# Nanobody variants against a Bacteroidales single-stranded DNA-binding protein

Target, single-stranded DNA-binding protein from Bacteroidales: MEQLNRIELRGNVGSVRLQAVGDKQVAKLTVATNYIYKGKDGEAVIETTWHNVTAWEGKNIANLSKVEKGDKVHILGRLRNQKFIGNDGVERTAYDVLASKLEILDEDEYLQYES

Starting nanobody, numbered sequentially along the chain: QVQLQESGGGLVQPGSSLRLSCAASGFILDEYYLHWVRQAPGKGPEWVSIIIVIFRIINYATSVKGRFSISRDNPSKTLYLQMNSLRPEDSAVYYCARKPMGPVTRIVTPEGIDYRGQGTQVTVSS

Predicted structure:
Amino acid sequence: MEQLNRIELRGNVGSVRLQAVGDKQVAKLTVATNYIYKGKDGEAVIETTWHNVTAWEGKNIANLSKVEKGDKVHILGRLRNQKFIGNDGVERTAYDVLASKLEILDEDEYLQYES
Amino acid sequence: QVQLQESGGGLVQPGSSLRLSCAASGFILDEYYLHWVRQAPGKGPEWVSIIIVIFRIINYATSVKGRFSISRDNPSKTLYLQMNSLRPEDSAVYYCARKPMGPVTRIVTPEGIDYRGQGTQVTVSS
């Protein structure tokens, strides 16, 4: 059986940290996706999920130096965990999306929905 | 310290336009949803409009759709409400208000406001 690990995100960039590693750049992003639904009392509700995304410069990856807070992005990648040692010396696990495609989308229209 | 300072209200005739401003300071704007809420005499508060720039979300109460326009100038940290075709029923004190961003937020209700300004009076009368 062929295994599948595929994440697709379309959302807004919250933060960007760009880092050079040798001749390549890597970006650590946060990306918000919003799920909007009608609550129990008929009011609109936003459920926001923040995703950690890692993108290495490369094919199908937009120019990382042009990625800014607030940008709308379309990302394909895979979910992974990363282990790291915190400042307290304790090993921790974080989850992120390793991007295989990252596209900065043009300015999009503001979303409006029925209230 | 958190401040929201509304201005731009006044006494106008029906059909007139007004532009309200709200100067925000003392907090990180992208951590909060900013709203316009209004309260007429003898009534409860009524949610009017929201803008969330980072998520590119704008919405309006049904009673003001097509007449009111919300915007925000990020460098000056100023929220605006352009009110066109004003009617007597739009008369109220208009407040700029914020809600903390969380993983789940009710948008089109005055519930969850943790800070609002002192308000600016809008009176539409012939």

All structures and binding effects here are computed from a model's assessment of the interface, not measured.

## CDR2 and CDR3 around target W50

The first step is F55Y+P103H. In the binder, F55 of CDR2 rests against target N12, A32, N34, T48 and W50, while P103 of CDR3 shares a backbone hydrogen bond with target T48. The pair is predicted to be very harmful. No reliable pose emerges, and neither mutation can be blamed alone.

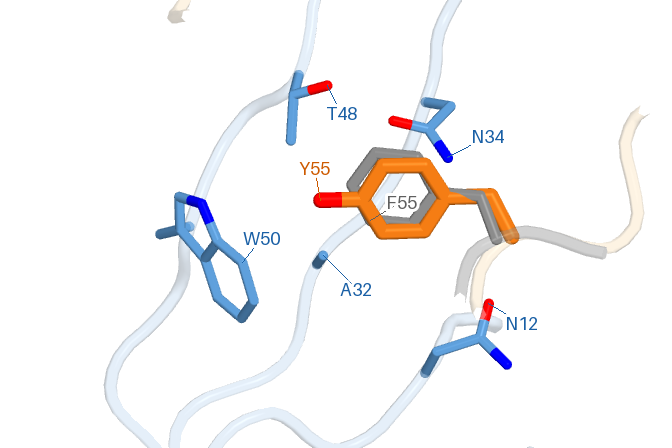
F55Y, with the old side chain gray, the new one orange, and target N12, A32, N34, T48 and W50 blue. Throughout, dashed lines are the polar contacts of just the one model drawn; a bond that most other predictions lack is treated as absent in the text.

V104T changes a CDR3 valine that only grazes target Y37, V45, I46 and E47. It is predicted to be harmless, without benefit, so valine stays. Threonine is just as loosely engaged, suggesting that its hydroxyl finds no useful partner.

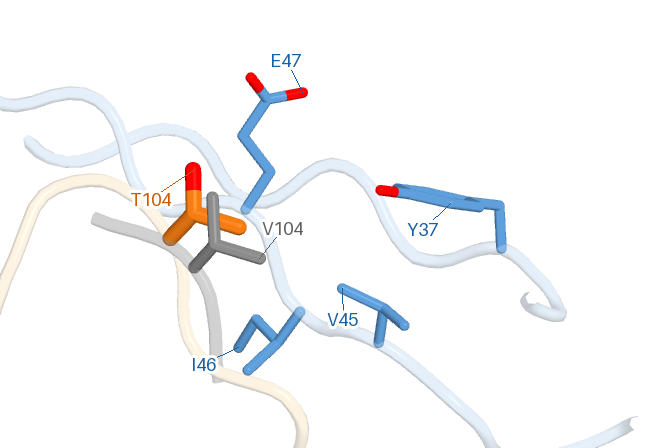
V104T beside target Y37, V45, I46 and E47.

I54M+F55T alters both the binder's F55 ring and neighboring I54, which lies against target K69 and hydrogen-bonds through its backbone to target N12. The variant ranks lower and cannot be placed with confidence. Losing the ring is a plausible cause, though methionine may contribute.

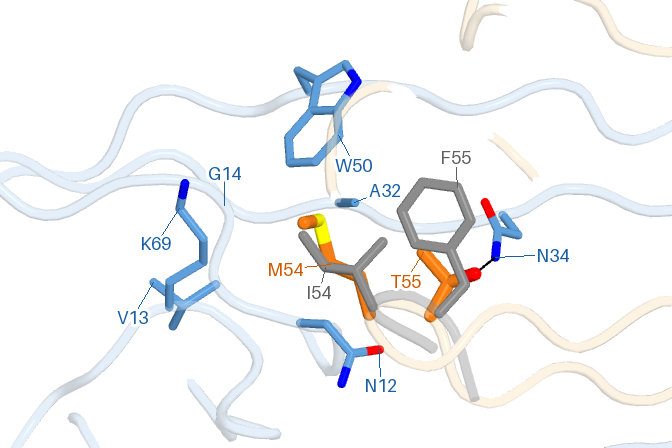
I54M+F55T near target N12, A32, N34, W50 and K69.

I54L changes only the isoleucine beside target N12 and K69. This is a better predicted binder and becomes the parent sequence. Leucine keeps both contacts and reaches target W50, while binder Y33 and F55 settle against target I46. Moving the branch farther from the backbone probably improves the fit against the tryptophan.

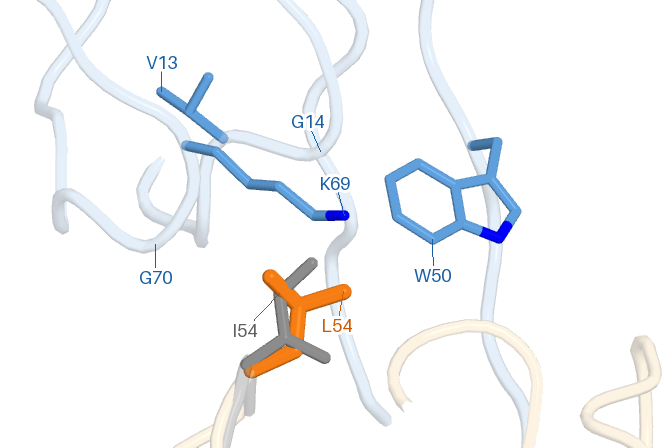
I54L near target V13, W50, K69 and G70.

## The loops around target I36, E47 and G70

I57Y replaces a CDR2 residue in light contact with target I36, I46, Y110, L111 and Y113. It ranks far below the parent sequence. Tyrosine presses against target I36, L111 and Y113, and binder R56 meets target E107, but binder Y60 leaves target Q112. The larger ring may push the adjoining segment out of position.

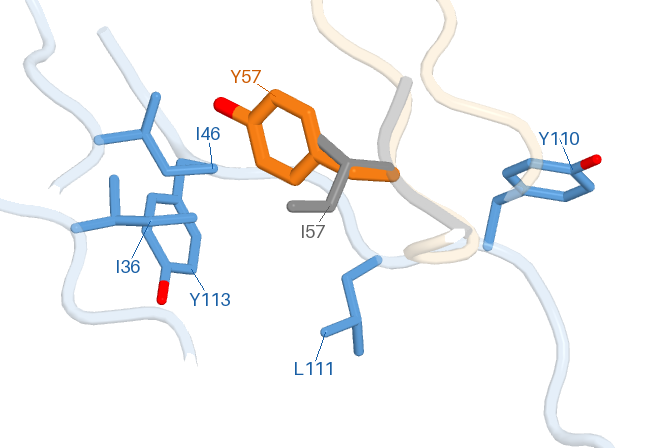
I57Y among target I36, I46, Y110, L111 and Y113.

E31D+V104R combines a CDR1 position that has no steady partner with the CDR3 valine, which now leans on target E47. The pair is predicted to be helpful, and both mutations enter the parent sequence. Binder D31 takes over the salt bridge to target K69 from binder D30, and R104 forms one with target E47, although binder K65 loses its bridge to target E114. Either new charge pairing could explain the gain.

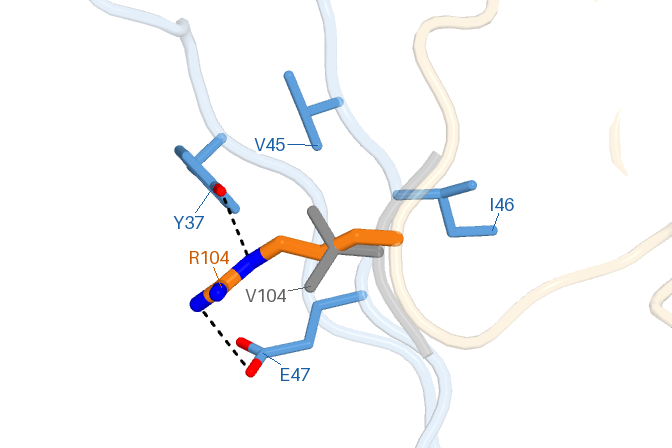
V104R beside target Y37, V45, I46 and E47.

R56F replaces a CDR2 arginine that hydrogen-bonds to the backbone of target G70, lies against target D108 and Y110, and pairs backbones with target L111. It is predicted to weaken binding greatly. Phenylalanine keeps the packing and pairing but cannot bond to G70, and binder D31 loses its salt bridge. Arginine's polar tip therefore seems important.

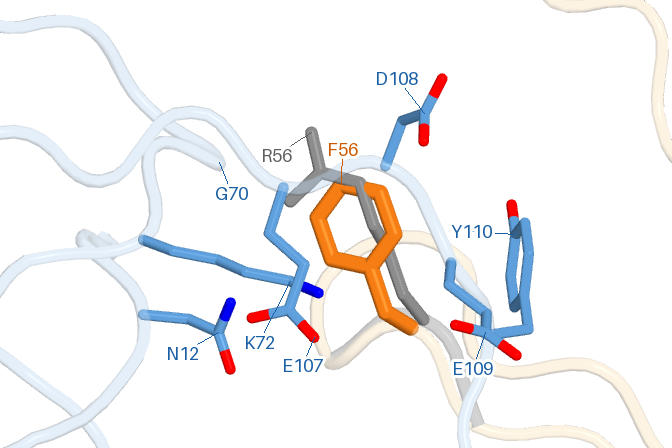
R56F near target G70, K72, D108 and Y110.

F55W enlarges the binder ring that touches target N12, A32, N34, I46, T48 and W50. The result is a much poorer predicted binder. Tryptophan loses I46 and W50, while binder L54 parts from target W50, binder I58 from target Q112, and binder D31 from its salt bridge. The indole appears too bulky to sit here without disturbing its neighbors.

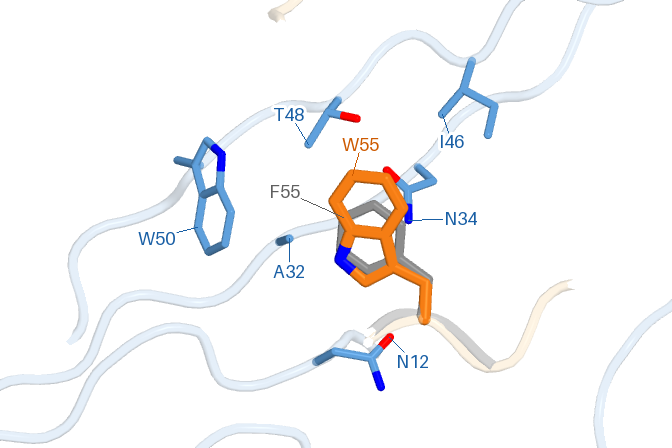
F55W among target N12, A32, N34, I46, T48 and W50.

## The patches at target A44 and N34

V108E puts an acid in place of a CDR3 valine resting on target E43 and A44. It is predicted to strengthen binding greatly and joins the parent sequence. Glutamate lies against target A44 and Y113, hydrogen-bonding to the backbone of the first and the side chain of the second. Binder I58 gains a backbone bond with target Y113, and binder N59 trades its bond to that tyrosine's side chain for bonds to target Q112 and S115. The carboxylate probably helps hold the target's C-terminal tail where CDR2 can pair with it.

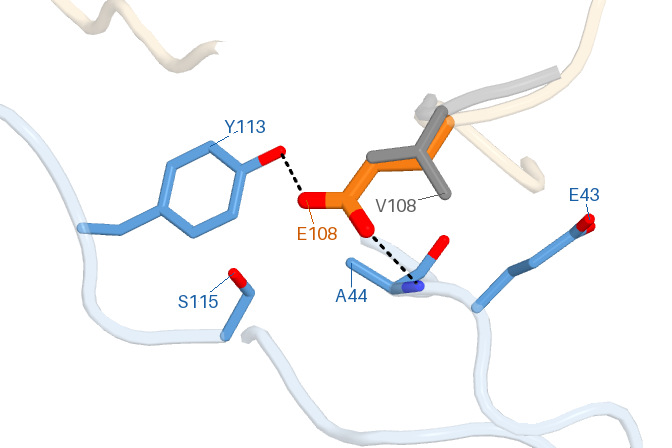
V108E beside target E43, A44, Y113 and S115.

E108K reverses the charge of the binder residue linking target A44 and Y113. This step ranks far lower. Lysine touches A44 and bonds to target S115, but glutamate's hydrogen bonds vanish, as does the pairing of binder I58 with target Y113. Despite the nearby target E43, the site seems to favor a hydrogen-bond acceptor over a positive charge.

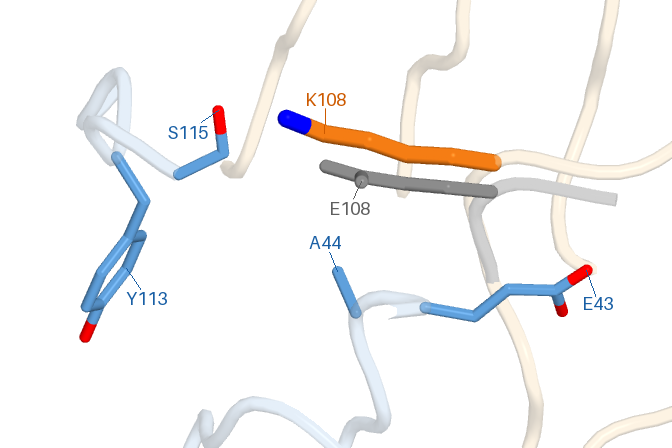
E108K beside target E43, A44, Y113 and S115.

F55W comes next in the parent sequence carrying E108, where phenylalanine contacts target N12, A32, N34, I46 and T48. It is again predicted to be very harmful. Tryptophan reaches target W50 but gives up I46 and T48, while binder L54 loses W50 and binder R56 loses its bond to target G70. A similar result in both backgrounds supports a size limit here.

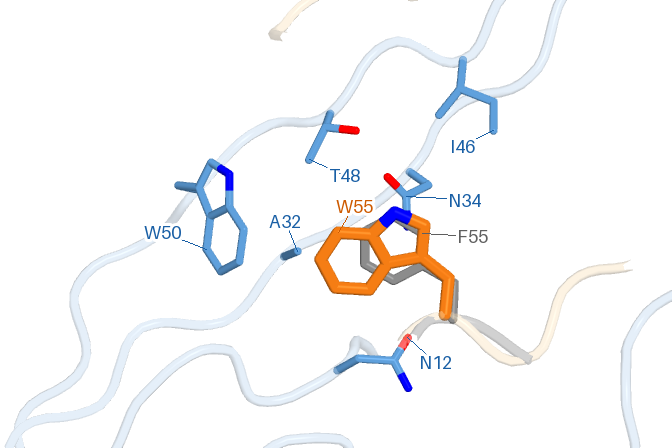
F55W with target N12, A32, N34, I46, T48 and W50.

E108I swaps the binder glutamate bonded to target A44 and Y113 for a branched hydrocarbon. Predicted binding is much weaker. Isoleucine sits on target E43 and A44 as valine did, and binder I58 loses its backbone bond to target Y113. Nonpolar contact apparently cannot replace the carboxylate's bonds.

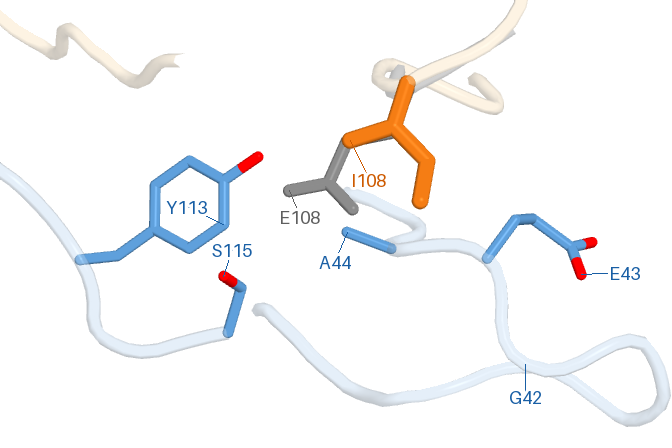
E108I near target G42, E43, A44, Y113 and S115.

I107H changes the CDR3 isoleucine that pairs backbones with target A44 and nestles against target A44, I46 and Y113. The variant ranks far lower. Histidine finds no steady partner and the binder shifts, bringing its W47 onto target E43 and its I50 onto target I46. A polar ring is probably ill suited to this hydrophobic patch.

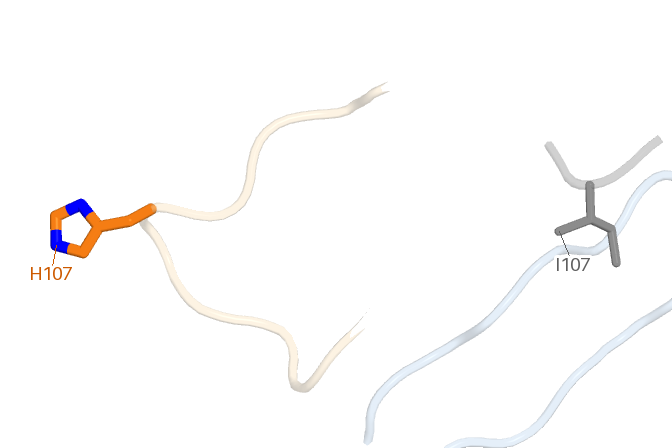
I107H, with the old binder laid onto the new pose.

## The target's tail and the strand through T48

I51L rearranges a CDR2 side chain that touches target Y110. The ranking is about the same, and the parent sequence keeps isoleucine. Leucine preserves the contact, so either shape seems to fit. Elsewhere, binder R56 gains a bond to the backbone of target E107, and binder R104 loses one to target Y37.

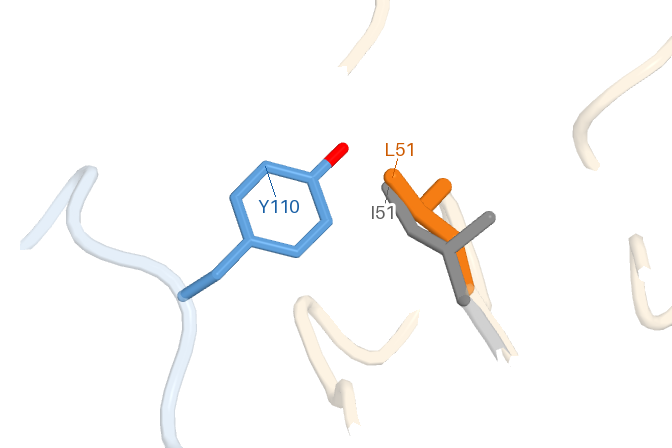
I51L beside target Y110.

L54V shortens the binder leucine lying against target W50 and K69. It is predicted to weaken binding. Valine merely brushes target N12 and G70, and binder F55 exchanges target I46 for W50. Like isoleucine, valine branches close to the backbone and seems to lack leucine's reach.

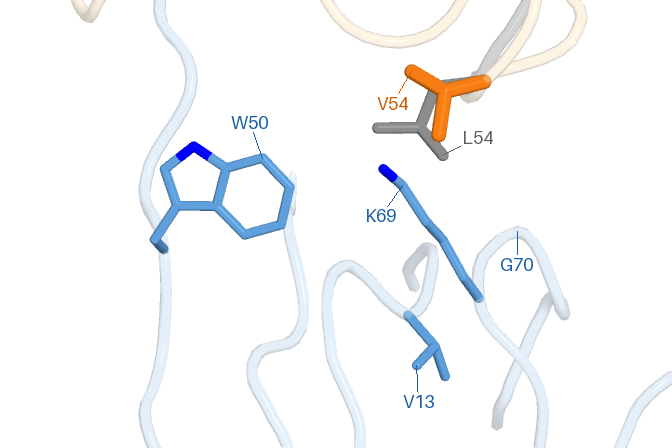
L54V near target V13, W50, K69 and G70.

E108R puts a long, basic side chain where the binder's glutamate bonds to target A44 and Y113. This is a poorer predicted binder. Arginine retains contact with A44 and bonds to target S115, but no longer holds Y113. As with lysine, the serine bond appears to be an inadequate substitute.

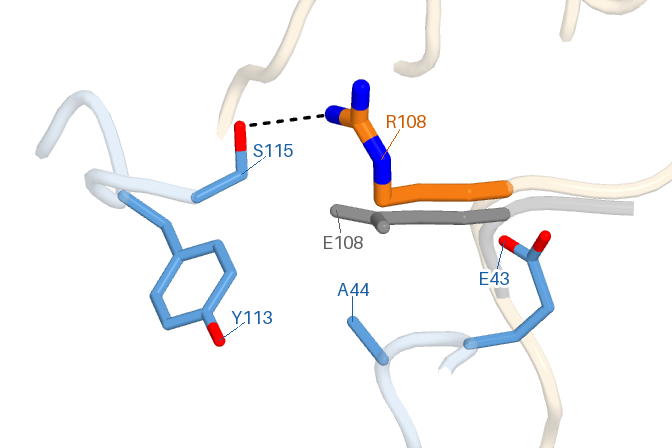
E108R beside target E43, A44, Y113 and S115.

I58K+E108L changes that same glutamate along with binder I58, which touches target Y110 and Q112 and pairs backbones with target L111 and Y113. Together they are predicted to be very harmful. K58 keeps only Y110 and L111, while L108 touches target A44, Y113 and S115 without hydrogen bonds. The other substitutions at 108 suggest that losing glutamate could suffice, leaving lysine's share unknown.

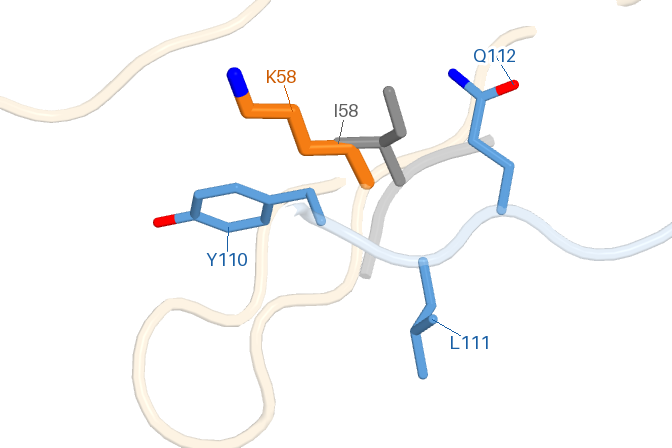
I58K beside target Y110, L111 and Q112.

P103F replaces the CDR3 proline whose backbone bonds to target T48. It is predicted to be harmless, with no gain, and is not carried forward. The bond persists, suggesting that the main chain matters most here. This casts suspicion on F55Y in the first step, although histidine at 103 is never tested alone.

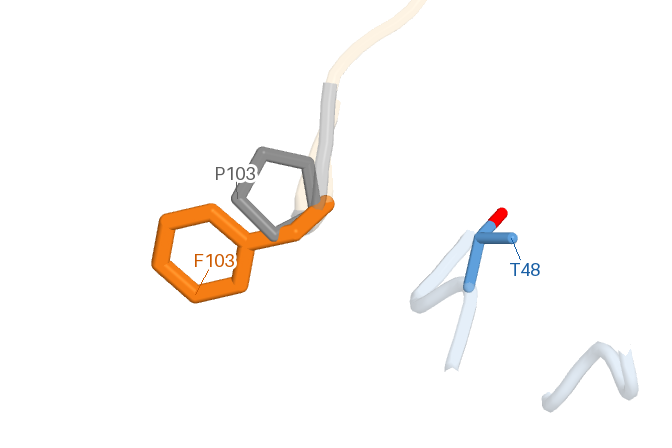
P103F beside target T48.

## The whole interface

The best design carries E31D+I54L+V104R+V108E. It ranks far above the start, and its interface is predicted with confidence.

Final sequence: QVQLQESGGGLVQPGSSLRLSCAASGFILDDYYLHWVRQAPGKGPEWVSIIIVLFRIINYATSVKGRFSISRDNPSKTLYLQMNSLRPEDSAVYYCARKPMGPRTRIETPEGIDYRGQGTQVTVSS

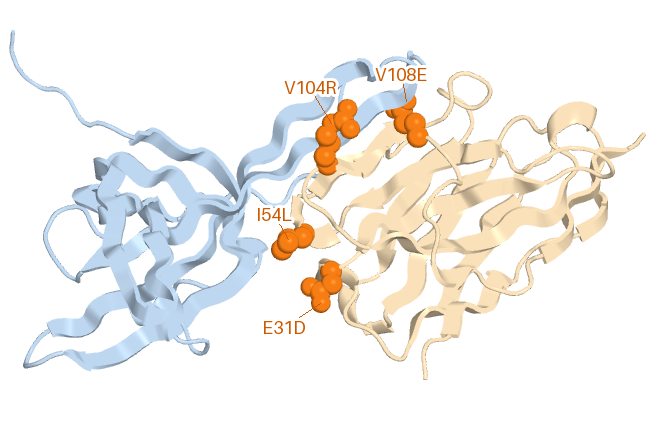
The final complex, with the target pale blue, the binder pale orange, and side chains that differ from the start as orange spheres.

The predictions favor a binder that pairs backbones with two stretches of the target. Binder positions 103, 105 and 107 follow target T48, I46 and A44, while binder 56 and 58 follow the tail at target L111 and Y113. Between these stretches, the preferred binder residues are a hydrophobic isoleucine at 107 and a glutamate at 108 that hydrogen-bonds to target A44 and Y113.

In CDR2, the predictions favor leucine at 54 to reach target W50, phenylalanine at 55, arginine at 56 to bond to target G70, and a compact hydrophobic residue at 57. Binder D31 and R104 are supported only as a pair, and in the final model they engage target K69 and Y37, respectively. Binder positions 51 and 103 show some latitude.

The changes to avoid, on these predictions, are larger aromatic side chains at binder 55 or 57, valine at 54, phenylalanine at 56, histidine at 107, and basic or purely hydrophobic side chains at 108.